Mutating a nanobody against a Flavobacteriaceae short chain dehydrogenase

The target was a short chain dehydrogenase from Flavobacteriaceae, represented by a sequence that may be only one domain of the protein. The site combined a helix end and the loop after it with neighbouring strand, loop and helix residues.

Target sequence: MNFNNKVIWITGASSGIGKALVASLAKQNCQLIISSRRLTDLETVKNAQPNPENIACVPFDLADYNNMLPIVESAIGRFGTIDILINNGGIS

The binder was a 113-residue nanobody, which began as: DVQLQASGGGSVQAGGSLRLSCVASQNLDEMTILGWYRQVPGSQRERVALIYGGRINYAGSVEGRFTISRDNAKNSIYLQMNNLKPEDSAVYYCRARLNEFYWGQGTQVTVSS

Computed backbone of the complex, before any changes:
Amino acid sequence: MNFNNKVIWITGASSGIGKALVASLAKQNCQLIISSRRLTDLETVKNAQPNPENIACVPFDLADYNNMLPIVESAIGRFGTIDILINNGGIS
Amino acid sequence: DVQLQASGGGSVQAGGSLRLSCVASQNLDEMTILGWYRQVPGSQRERVALIYGGRINYAGSVEGRFTISRDNAKNSIYLQMNNLKPEDSAVYYCRARLNEFYWGQGTQVTVSS
Repeated sequence: MNFNNKVIWITGASSGIGKALVASLAKQNCQLIISSRRLTDLETVKNAQPNPENIACVPFDLADYNNMLPIVESAIGRFGTIDILINNGGIS
Repeated sequence: DVQLQASGGGSVQAGGSLRLSCVASQNLDEMTILGWYRQVPGSQRERVALIYGGRINYAGSVEGRFTISRDNAKNSIYLQMNNLKPEDSAVYYCRARLNEFYWGQGTQVTVSS
């Protein structure tokens, strides 16, 4: 799969497989939107990468499914698009 | 290949206004995303304003004070900056997506307290 010039949204991004995906994809010519429950965890992952300006943090709690539209709108607004969703969150 | 040329930066007192302009080498109608970013020394570039799919998104720190617009006939993107604050001092870059993302050269904005 070619990720070059894509905007990729990764959920479950602050630990485990999601964190490893962020580190792998951050080496490519793409932009990442990363999500988990806590902003501070996301910022730690982002700032560990070689080009953190290509990564935007969008924290949210999957337990509140009634608010997904504003969360999606917020994520889109970070780079103006979402080309690929990697739903690694494992909660829903 | 897209070239973007930003201009209109300068020095102003807090509370003042500036208008930035960015001229694209290709038709803006073909671009899916247009925007402005800014960078202070030692920091990453941050989003200021984007136009995408008929929508506009502003960073919270500039909402209500800055207005992004476009003029397709002039292949130009604008950023009207009102009620400027010292924390708005930065190099401002325009950005556009056609087949990929392209950056303009920066224009310096300095706001004195």

Residues are numbered sequentially along each chain, not by an antibody scheme, and every mutation was in the binder. No experiment stands behind these structures or binding outcomes; all are predictions.

In the starting model, binder CDR2 lay along target Ile76 to Gly80, while CDR3 reached target Asn5, Val7, Gln31 and Asp83. Framework Gln44 touched target Pro52 and Glu53, and framework Arg47 sat against the like-charged target Arg78.

The first mutant was Ile33→Pro/Arg95→His. Ile33 in CDR1 had rested on target Gly80 and Thr81, and Arg95 in CDR3 had hydrogen-bonded to target Gln31. Carrying these mutations, the binder was predicted to be stronger than the starting design, and it became the running best. Pro33 kept only Gly80, and His95 made no lasting contact. However, binder Phe101 now lay against target Asn5 and formed a backbone hydrogen bond with it, which may have outweighed those losses and a new proximity between the positive charges of binder Arg97 and target Lys6.

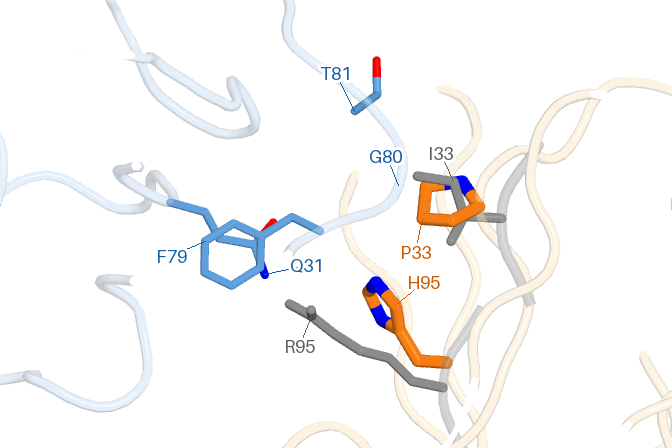
Ile33→Pro/Arg95→His near target Gln31, Phe79, Gly80 and Thr81, with old side chains gray, new ones orange and target residues blue. Only one of the repeated predictions is pictured each time, with dashes for its possible hydrogen bonds; the discussion ignores those that don't recur across predictions.

Next came Glu30→Asp/His95→Arg/Glu100→Arg. Of the old residues, only Glu100 in CDR3 had consistently touched the target, at Asn5. The binder bearing these mutations was predicted to stick far worse than the running best. It could not be placed reliably on the target, and the old contacts did not explain why.

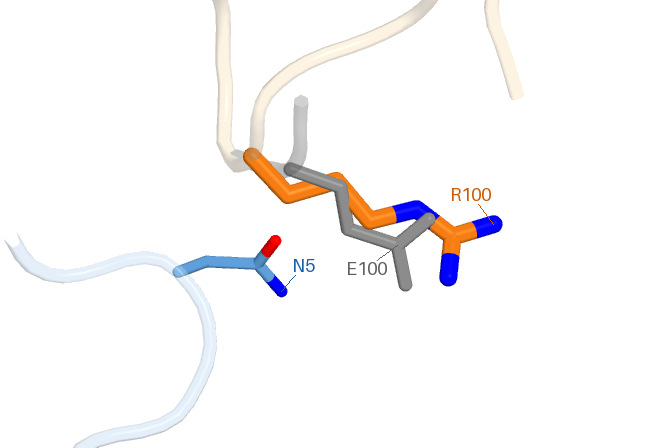
Glu100→Arg beside target Asn5.

Tyr52→Arg/Arg55→Tyr/Arg97→Lys/Phe101→Tyr altered both CDR2 and CDR3. Tyr52 had covered target Ile76, Gly77 and Gly80, and Arg55 had formed a salt bridge with target Glu73. Arg97 had bonded to the backbone of target Asn5 and paired with Asp83, while Phe101 had touched target Asn5, Cys30 and Gln31. The computed verdict was strongly detrimental. No dependable complex emerged, plausibly because both sides of the interface were disturbed at once.

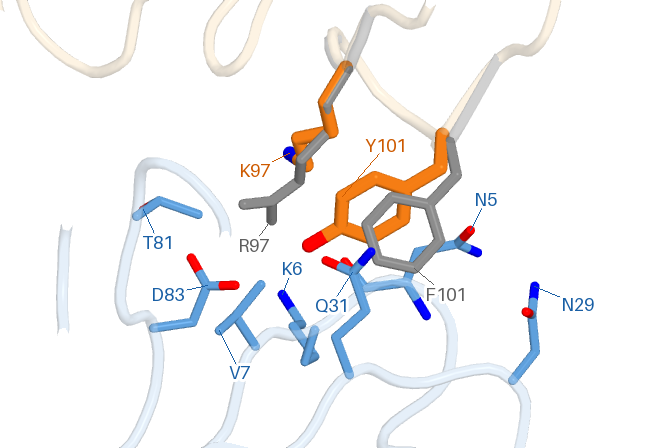
Phe101→Tyr/Arg97→Lys overlaid on the earlier design's pose, near target Asn5, Val7, Gln31 and Asp83.

In Leu50→Glu/Asn99→Ser, the CDR2 leucine had leaned on target Phe79 and the CDR3 asparagine had only grazed target Asn5. With these installed, the binder was expected to prove far inferior. Its position on the target became uncertain. A carboxylate is costly to bury against an aromatic ring, so Glu50 was the likelier cause, though it was not tested alone.

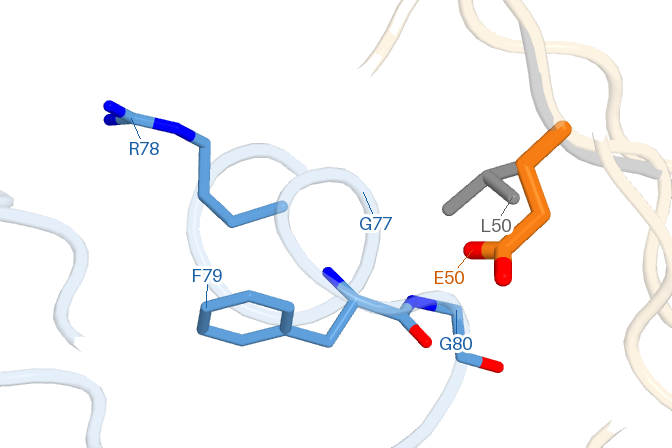
Leu50→Glu overlaid on the earlier design's pose, near target Arg78 and Phe79.

Glu100→Leu/Phe101→Thr changed adjacent CDR3 residues that had both touched target Asn5, with Phe101 also reaching target Cys30 and Gln31. The predicted outcome for binding was a steep decline. The model settled on no clear arrangement. Threonine probably could not fill the space of the ring, and leucine offered nothing polar to the asparagine.

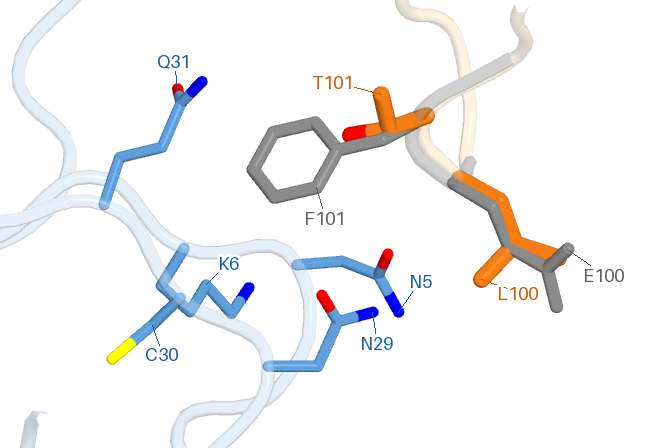
Phe101→Thr/Glu100→Leu overlaid on the earlier design's pose, near target Asn5, Cys30 and Gln31.

The binder was then changed by Leu50→Gln/Tyr52→Gln/Arg55→Lys, at the residues facing target Phe79, the Ile76 to Gly80 stretch and Glu73, respectively. What followed for predicted binding was severe impairment, with no trustworthy docking. Lysine preserved the charge, but the flexible, polar glutamines likely made a poor cover for this largely nonpolar patch.

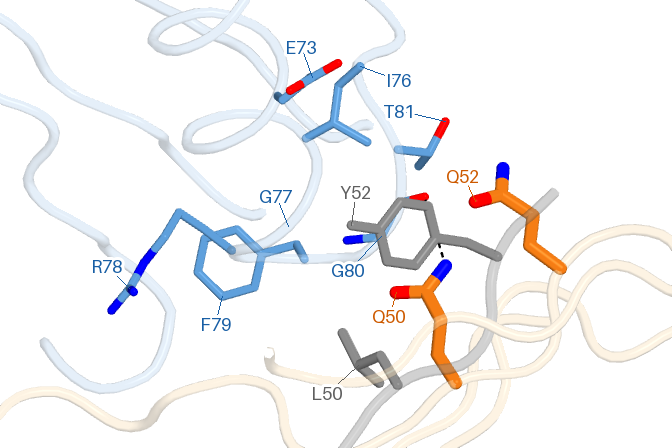
Tyr52→Gln/Leu50→Gln near target Ile76, Gly77, Phe79 and Gly80.

Leu50→Ile/Asn99→Tyr again replaced the partner of target Phe79 and the residue at the fringe of target Asn5. Carrying this pair, the binder was probably much weaker than the running best, and its placement was unresolved. Isoleucine is as hydrophobic as leucine but branches closer to the backbone, so shape may have mattered. The bulky Tyr99 could equally have been responsible.

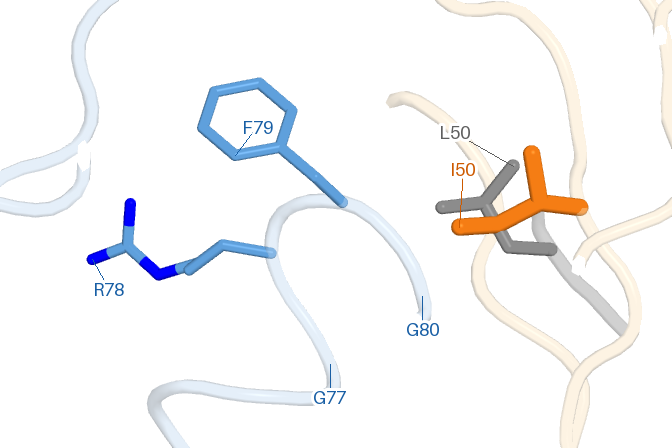
Leu50→Ile near target Gly77, Arg78, Phe79 and Gly80.

Pro33→Val/Asn57→Ser/Glu100→Arg touched all three CDRs, at residues that had contacted target Gly80, Gly77 and Asn5, respectively. The binder bearing them was predicted to stick better, and it became the running best. Each contact survived, and Ser57 added a hydrogen bond to the backbone of target Gly77. Binder Arg97 also gained target Thr81 and no longer sat close to target Lys6. A short hydroxyl side chain plausibly suited the exposed backbone at a helix end, although the gain could not be assigned to one mutation.

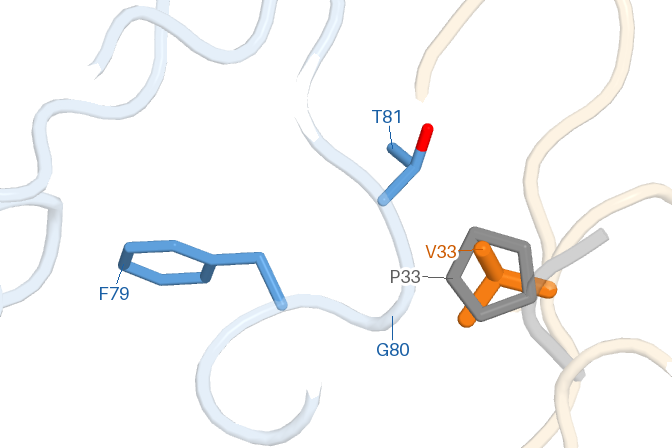
Pro33→Val near target Phe79, Gly80 and Thr81.

Tyr52→Ile/Phe101→His replaced the ring over target Ile76, Gly77 and Gly80, and the ring that by then touched target Asn5, Asn29, Cys30 and Gln31. The computed verdict was heavily detrimental, leaving no credible bound model. Glycines let a flat ring lie close to the backbone, a fit that isoleucine probably could not copy, while histidine was smaller and more polar than phenylalanine.

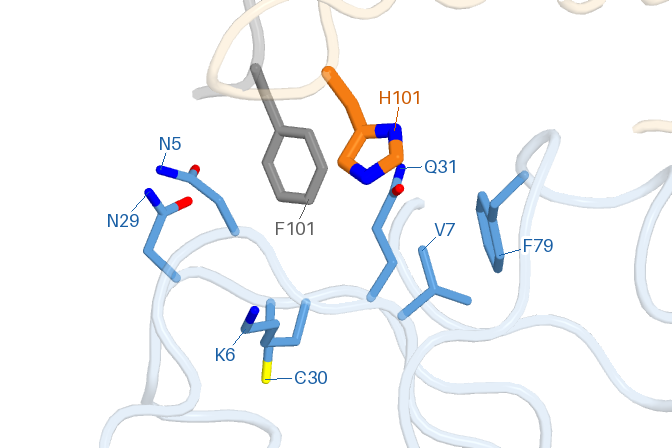
Phe101→His near target Asn5, Asn29, Cys30 and Gln31.

Leu50→Tyr/Tyr52→His/Arg100→Trp changed the residues against target Phe79, the Ile76 to Gly80 stretch and Asn5. With these installed, the binder was expected to be markedly inferior. No reliable complex formed in the model. All the new side chains were aromatic, which suggested that rings alone were not enough: Tyr50 may have crowded Phe79 while His52 covered less surface.

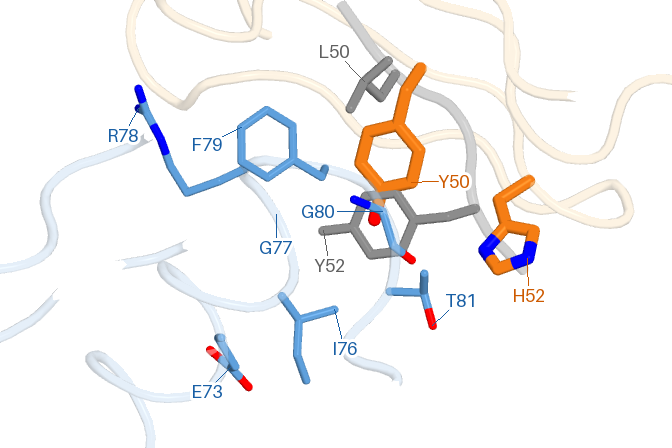
Tyr52→His/Leu50→Tyr near target Ile76, Gly77, Phe79 and Gly80.

In Ser57→Tyr/Arg97→His/Asn99→Tyr, the serine had bonded to target Gly77, the arginine had engaged target Asn5, Thr81 and Asp83, and the asparagine had brushed target Asn5. The predicted outcome for binding was a sharp decline, with the docking left in doubt. Histidine is short and mostly neutral, so it was unlikely to keep the salt bridge, and Tyr57 probably could not reproduce serine's close hydrogen bond.

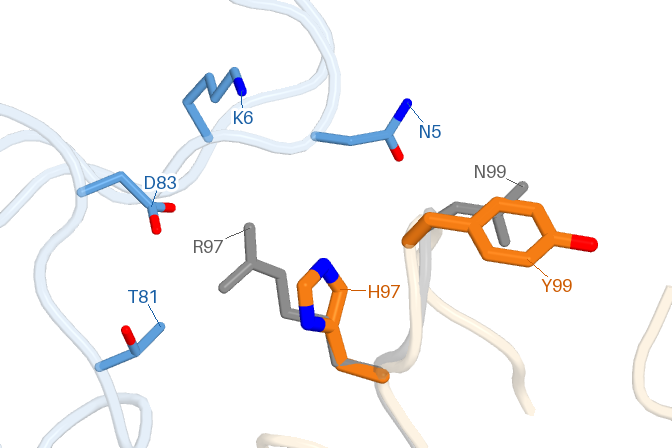
Arg97→His/Asn99→Tyr overlaid on the earlier design's pose, near target Asn5, Lys6, Thr81 and Asp83.

The binder was next changed by Leu50→Met/Ser57→Ile/Phe101→Tyr, at its contacts with target Phe79, Gly77 and the patch around Gln31. What followed for computed binding was major impairment. The binder found no convincing position. Isoleucine had no hydroxyl to offer the Gly77 backbone, but the two milder substitutions may also have contributed.

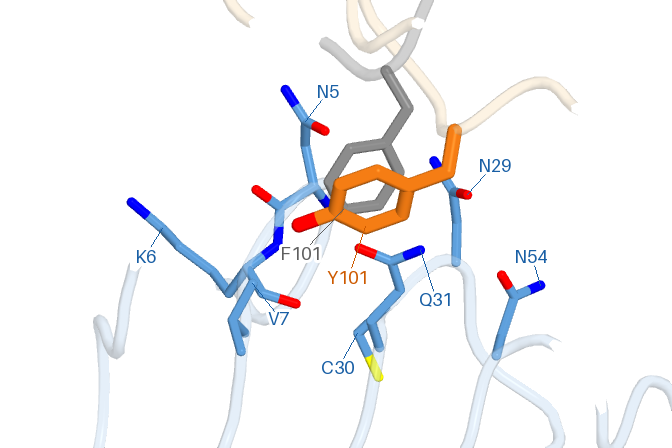
Phe101→Tyr near target Asn5, Val7, Asn29, Cys30 and Gln31.

Val33→Ser/Leu50→Met/Arg55→Lys/Phe101→Leu altered the partners of target Gly80, Phe79, Glu73 and the Gln31 patch, in that order. Carrying these, the binder was probably far weaker than the running best. The model gave no firm interface to inspect. Several modest losses of shape and nonpolar surface may have added up.

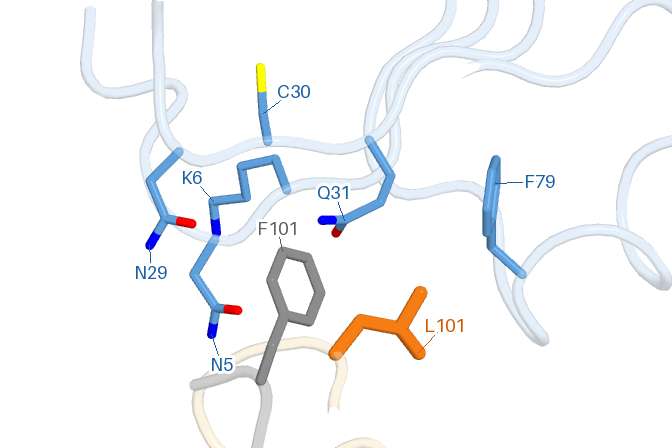
Phe101→Leu near target Asn5, Asn29, Cys30 and Gln31.

Tyr52→Glu/Arg55→His/Arg100→Leu replaced the ring over target Ile76, Gly77 and Gly80, the salt bridge partner of target Glu73, and a contact with target Asn5. The binder bearing them was predicted to stick much worse, and its orientation was undetermined. Besides losing the ring, CDR2 had become more negative near Glu73, which likely worked against it.

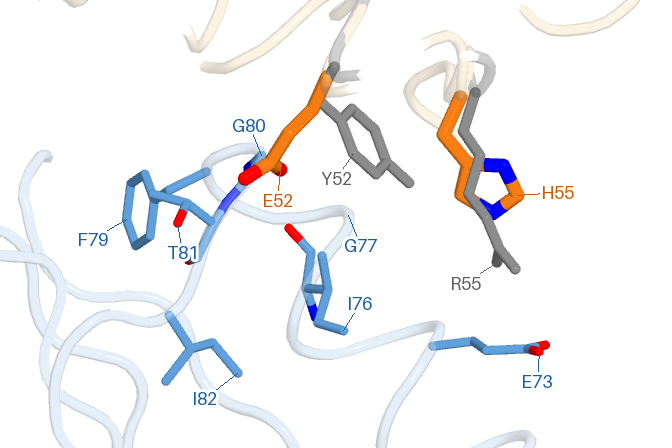
Tyr52→Glu/Arg55→His overlaid on the earlier design's pose, near target Glu73, Ile76, Gly77 and Gly80.

Leu50→Phe/Tyr52→Ser/Arg55→Ala/Ser57→Asp rewrote the CDR2 face that had met target Glu73, Ile76, Gly77, Phe79 and Gly80. The computed verdict was again strongly detrimental, without a well-defined complex. Ser52 and Ala55 were probably too short to keep the old contacts, and a charged aspartate cannot donate a hydrogen bond as serine can.

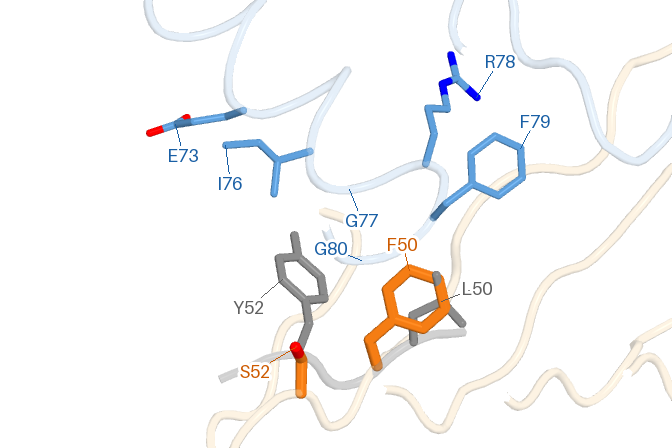
Leu50→Phe/Tyr52→Ser near target Ile76, Gly77, Phe79 and Gly80.

In Asp29→Ser/Met31→Leu/Gly54→Arg/Ser57→Asn, only Ser57 had held a consistent contact, with target Gly77. With these installed, the binder was expected to prove far inferior, and it could not be docked with any certainty. Asn57 had been tolerated in earlier designs, so the contacts did not account for so large a drop. Replacing the flexible Gly54 may have distorted CDR2.

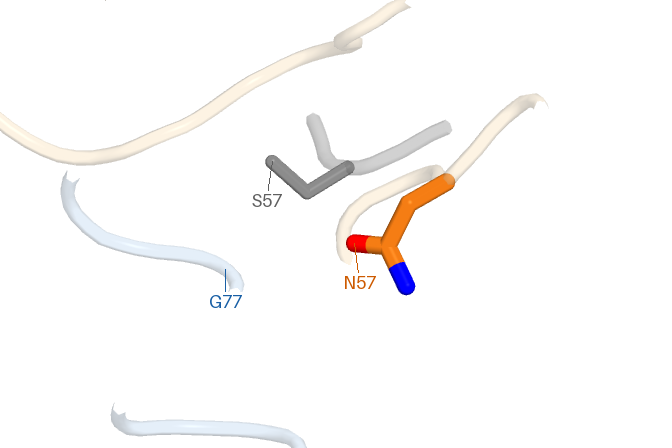
Ser57→Asn beside target Gly77.

Met31→Phe/Gly53→Ser/His95→Arg/Asn99→Asp changed residues that had stayed clear of the target, apart from a faint touch between binder Asn99 and target Asn5. The predicted outcome for binding was an improvement, and this mutant became the running best. Phe31 and Ser53 made no lasting contact, Arg95 skimmed target Gln31 and Phe79, and Asp99 remained marginal. Elsewhere, framework Arg45 gained a salt bridge and a backbone hydrogen bond with target Glu53. Binder Phe101 lost target Asn5 and Cys30 and now lay against Val7 and Gln31. The benefit therefore seemed indirect, perhaps a small shift in how the binder sat. Arg95 and Arg100 now coexisted, so that pair alone could not explain the second mutant's result.

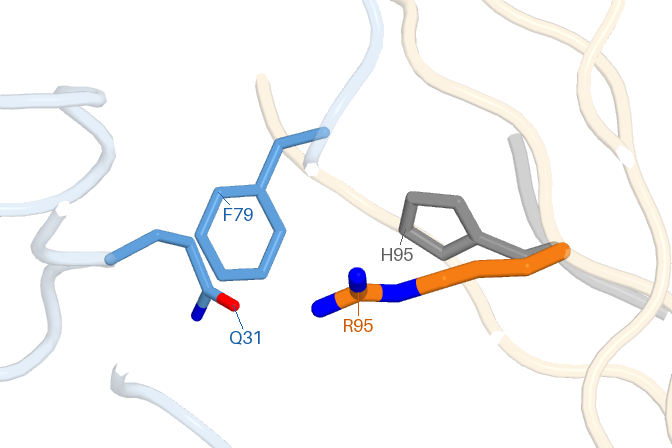
His95→Arg near target Gln31 and Phe79.

Arg97→Lys/Phe101→Leu replaced the arginine that had engaged target Asn5, Thr81 and Asp83, and the ring against target Val7 and Gln31. What followed for predicted binding was impairment, though the complex remained interpretable. Lys97 hydrogen-bonded to Asn5 but lost Thr81 and the Asp83 salt bridge, and Leu101 only glanced off Asn5 and Gln31. Binder Asp99 gained a backbone hydrogen bond with target Asn5, while Arg100 slipped away from that residue and Arg45 lay less closely against target Glu53. Charge and hydrophobicity were apparently not enough without arginine's broad guanidinium group and phenylalanine's ring.

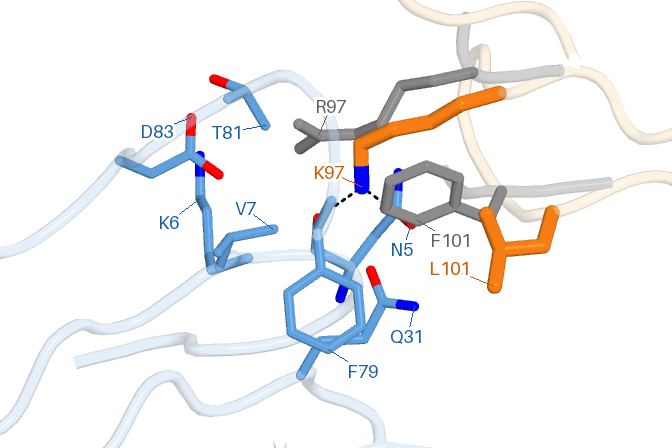
Arg97→Lys/Phe101→Leu near target Asn5, Val7, Gln31, Thr81 and Asp83.

Arg97→Asn/Arg100→His/Phe101→Tyr changed those same positions along with the arginine resting on target Asn5. Carrying these mutations, the binder was probably much weaker than the running best. No secure binding mode was found. Asn97 could not form a salt bridge with target Asp83, and the added hydroxyl of Tyr101 may have fitted poorly near target Val7.

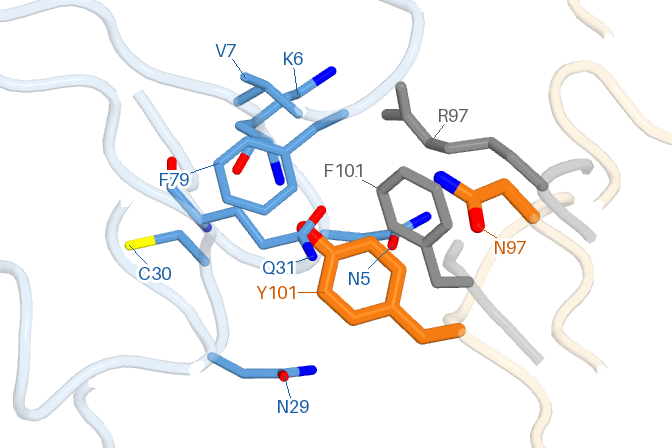
Phe101→Tyr/Arg97→Asn near target Asn5, Val7 and Gln31.

The best design overall was the one produced by Met31→Phe/Gly53→Ser/His95→Arg/Asn99→Asp. It differed from the start by Met31→Phe/Ile33→Val/Gly53→Ser/Asn57→Ser/Asn99→Asp/Glu100→Arg. Its predicted binding was far better than the starting design's, and its interface was modelled with confidence.

Final sequence: DVQLQASGGGSVQAGGSLRLSCVASQNLDEFTVLGWYRQVPGSQRERVALIYSGRISYAGSVEGRFTISRDNAKNSIYLQMNNLKPEDSAVYYCRARLDRFYWGQGTQVTVSS

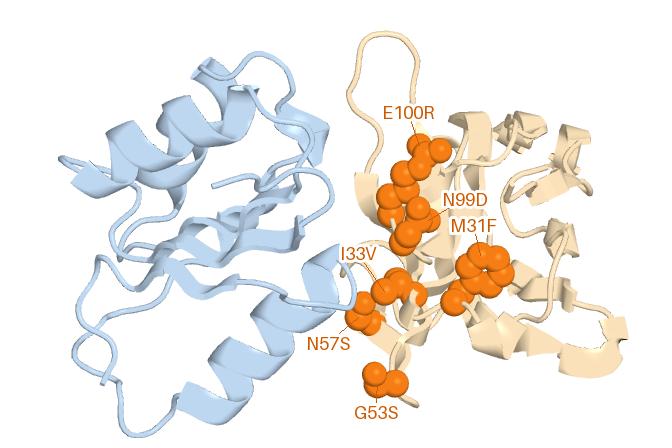
The final complex, with the target pale blue, the binder pale orange and the side chains that differ from the start as orange spheres.

Taken together, the predictions favored keeping four binder residues: Leu50 against target Phe79, Tyr52 over target Ile76, Gly77 and Gly80, Arg97 linking target Asn5, Thr81 and Asp83, and Phe101 against target Val7 and Gln31. Every mutant that changed any of them fared worse, even with similar side chains, although none of these changes was tested alone. The same held for Arg55, but its salt bridge with target Glu73 was not among the final design's contacts.

Around that core, the predictions favored a compact nonpolar residue at binder position 33 by target Gly80, a small hydrogen-bonding residue at 57 by target Gly77, and framework Arg45 paired with target Glu53. Position 100 accepted glutamate or arginine beside target Asn5, whereas mutants with leucine, tryptophan or histidine there all lost ground. The changes the predictions disfavored were polar or charged replacements on the nonpolar CDR2 face, bulky residues at 57 or 99, and anything that gave up the arginine at 97 or the phenylalanine at 101.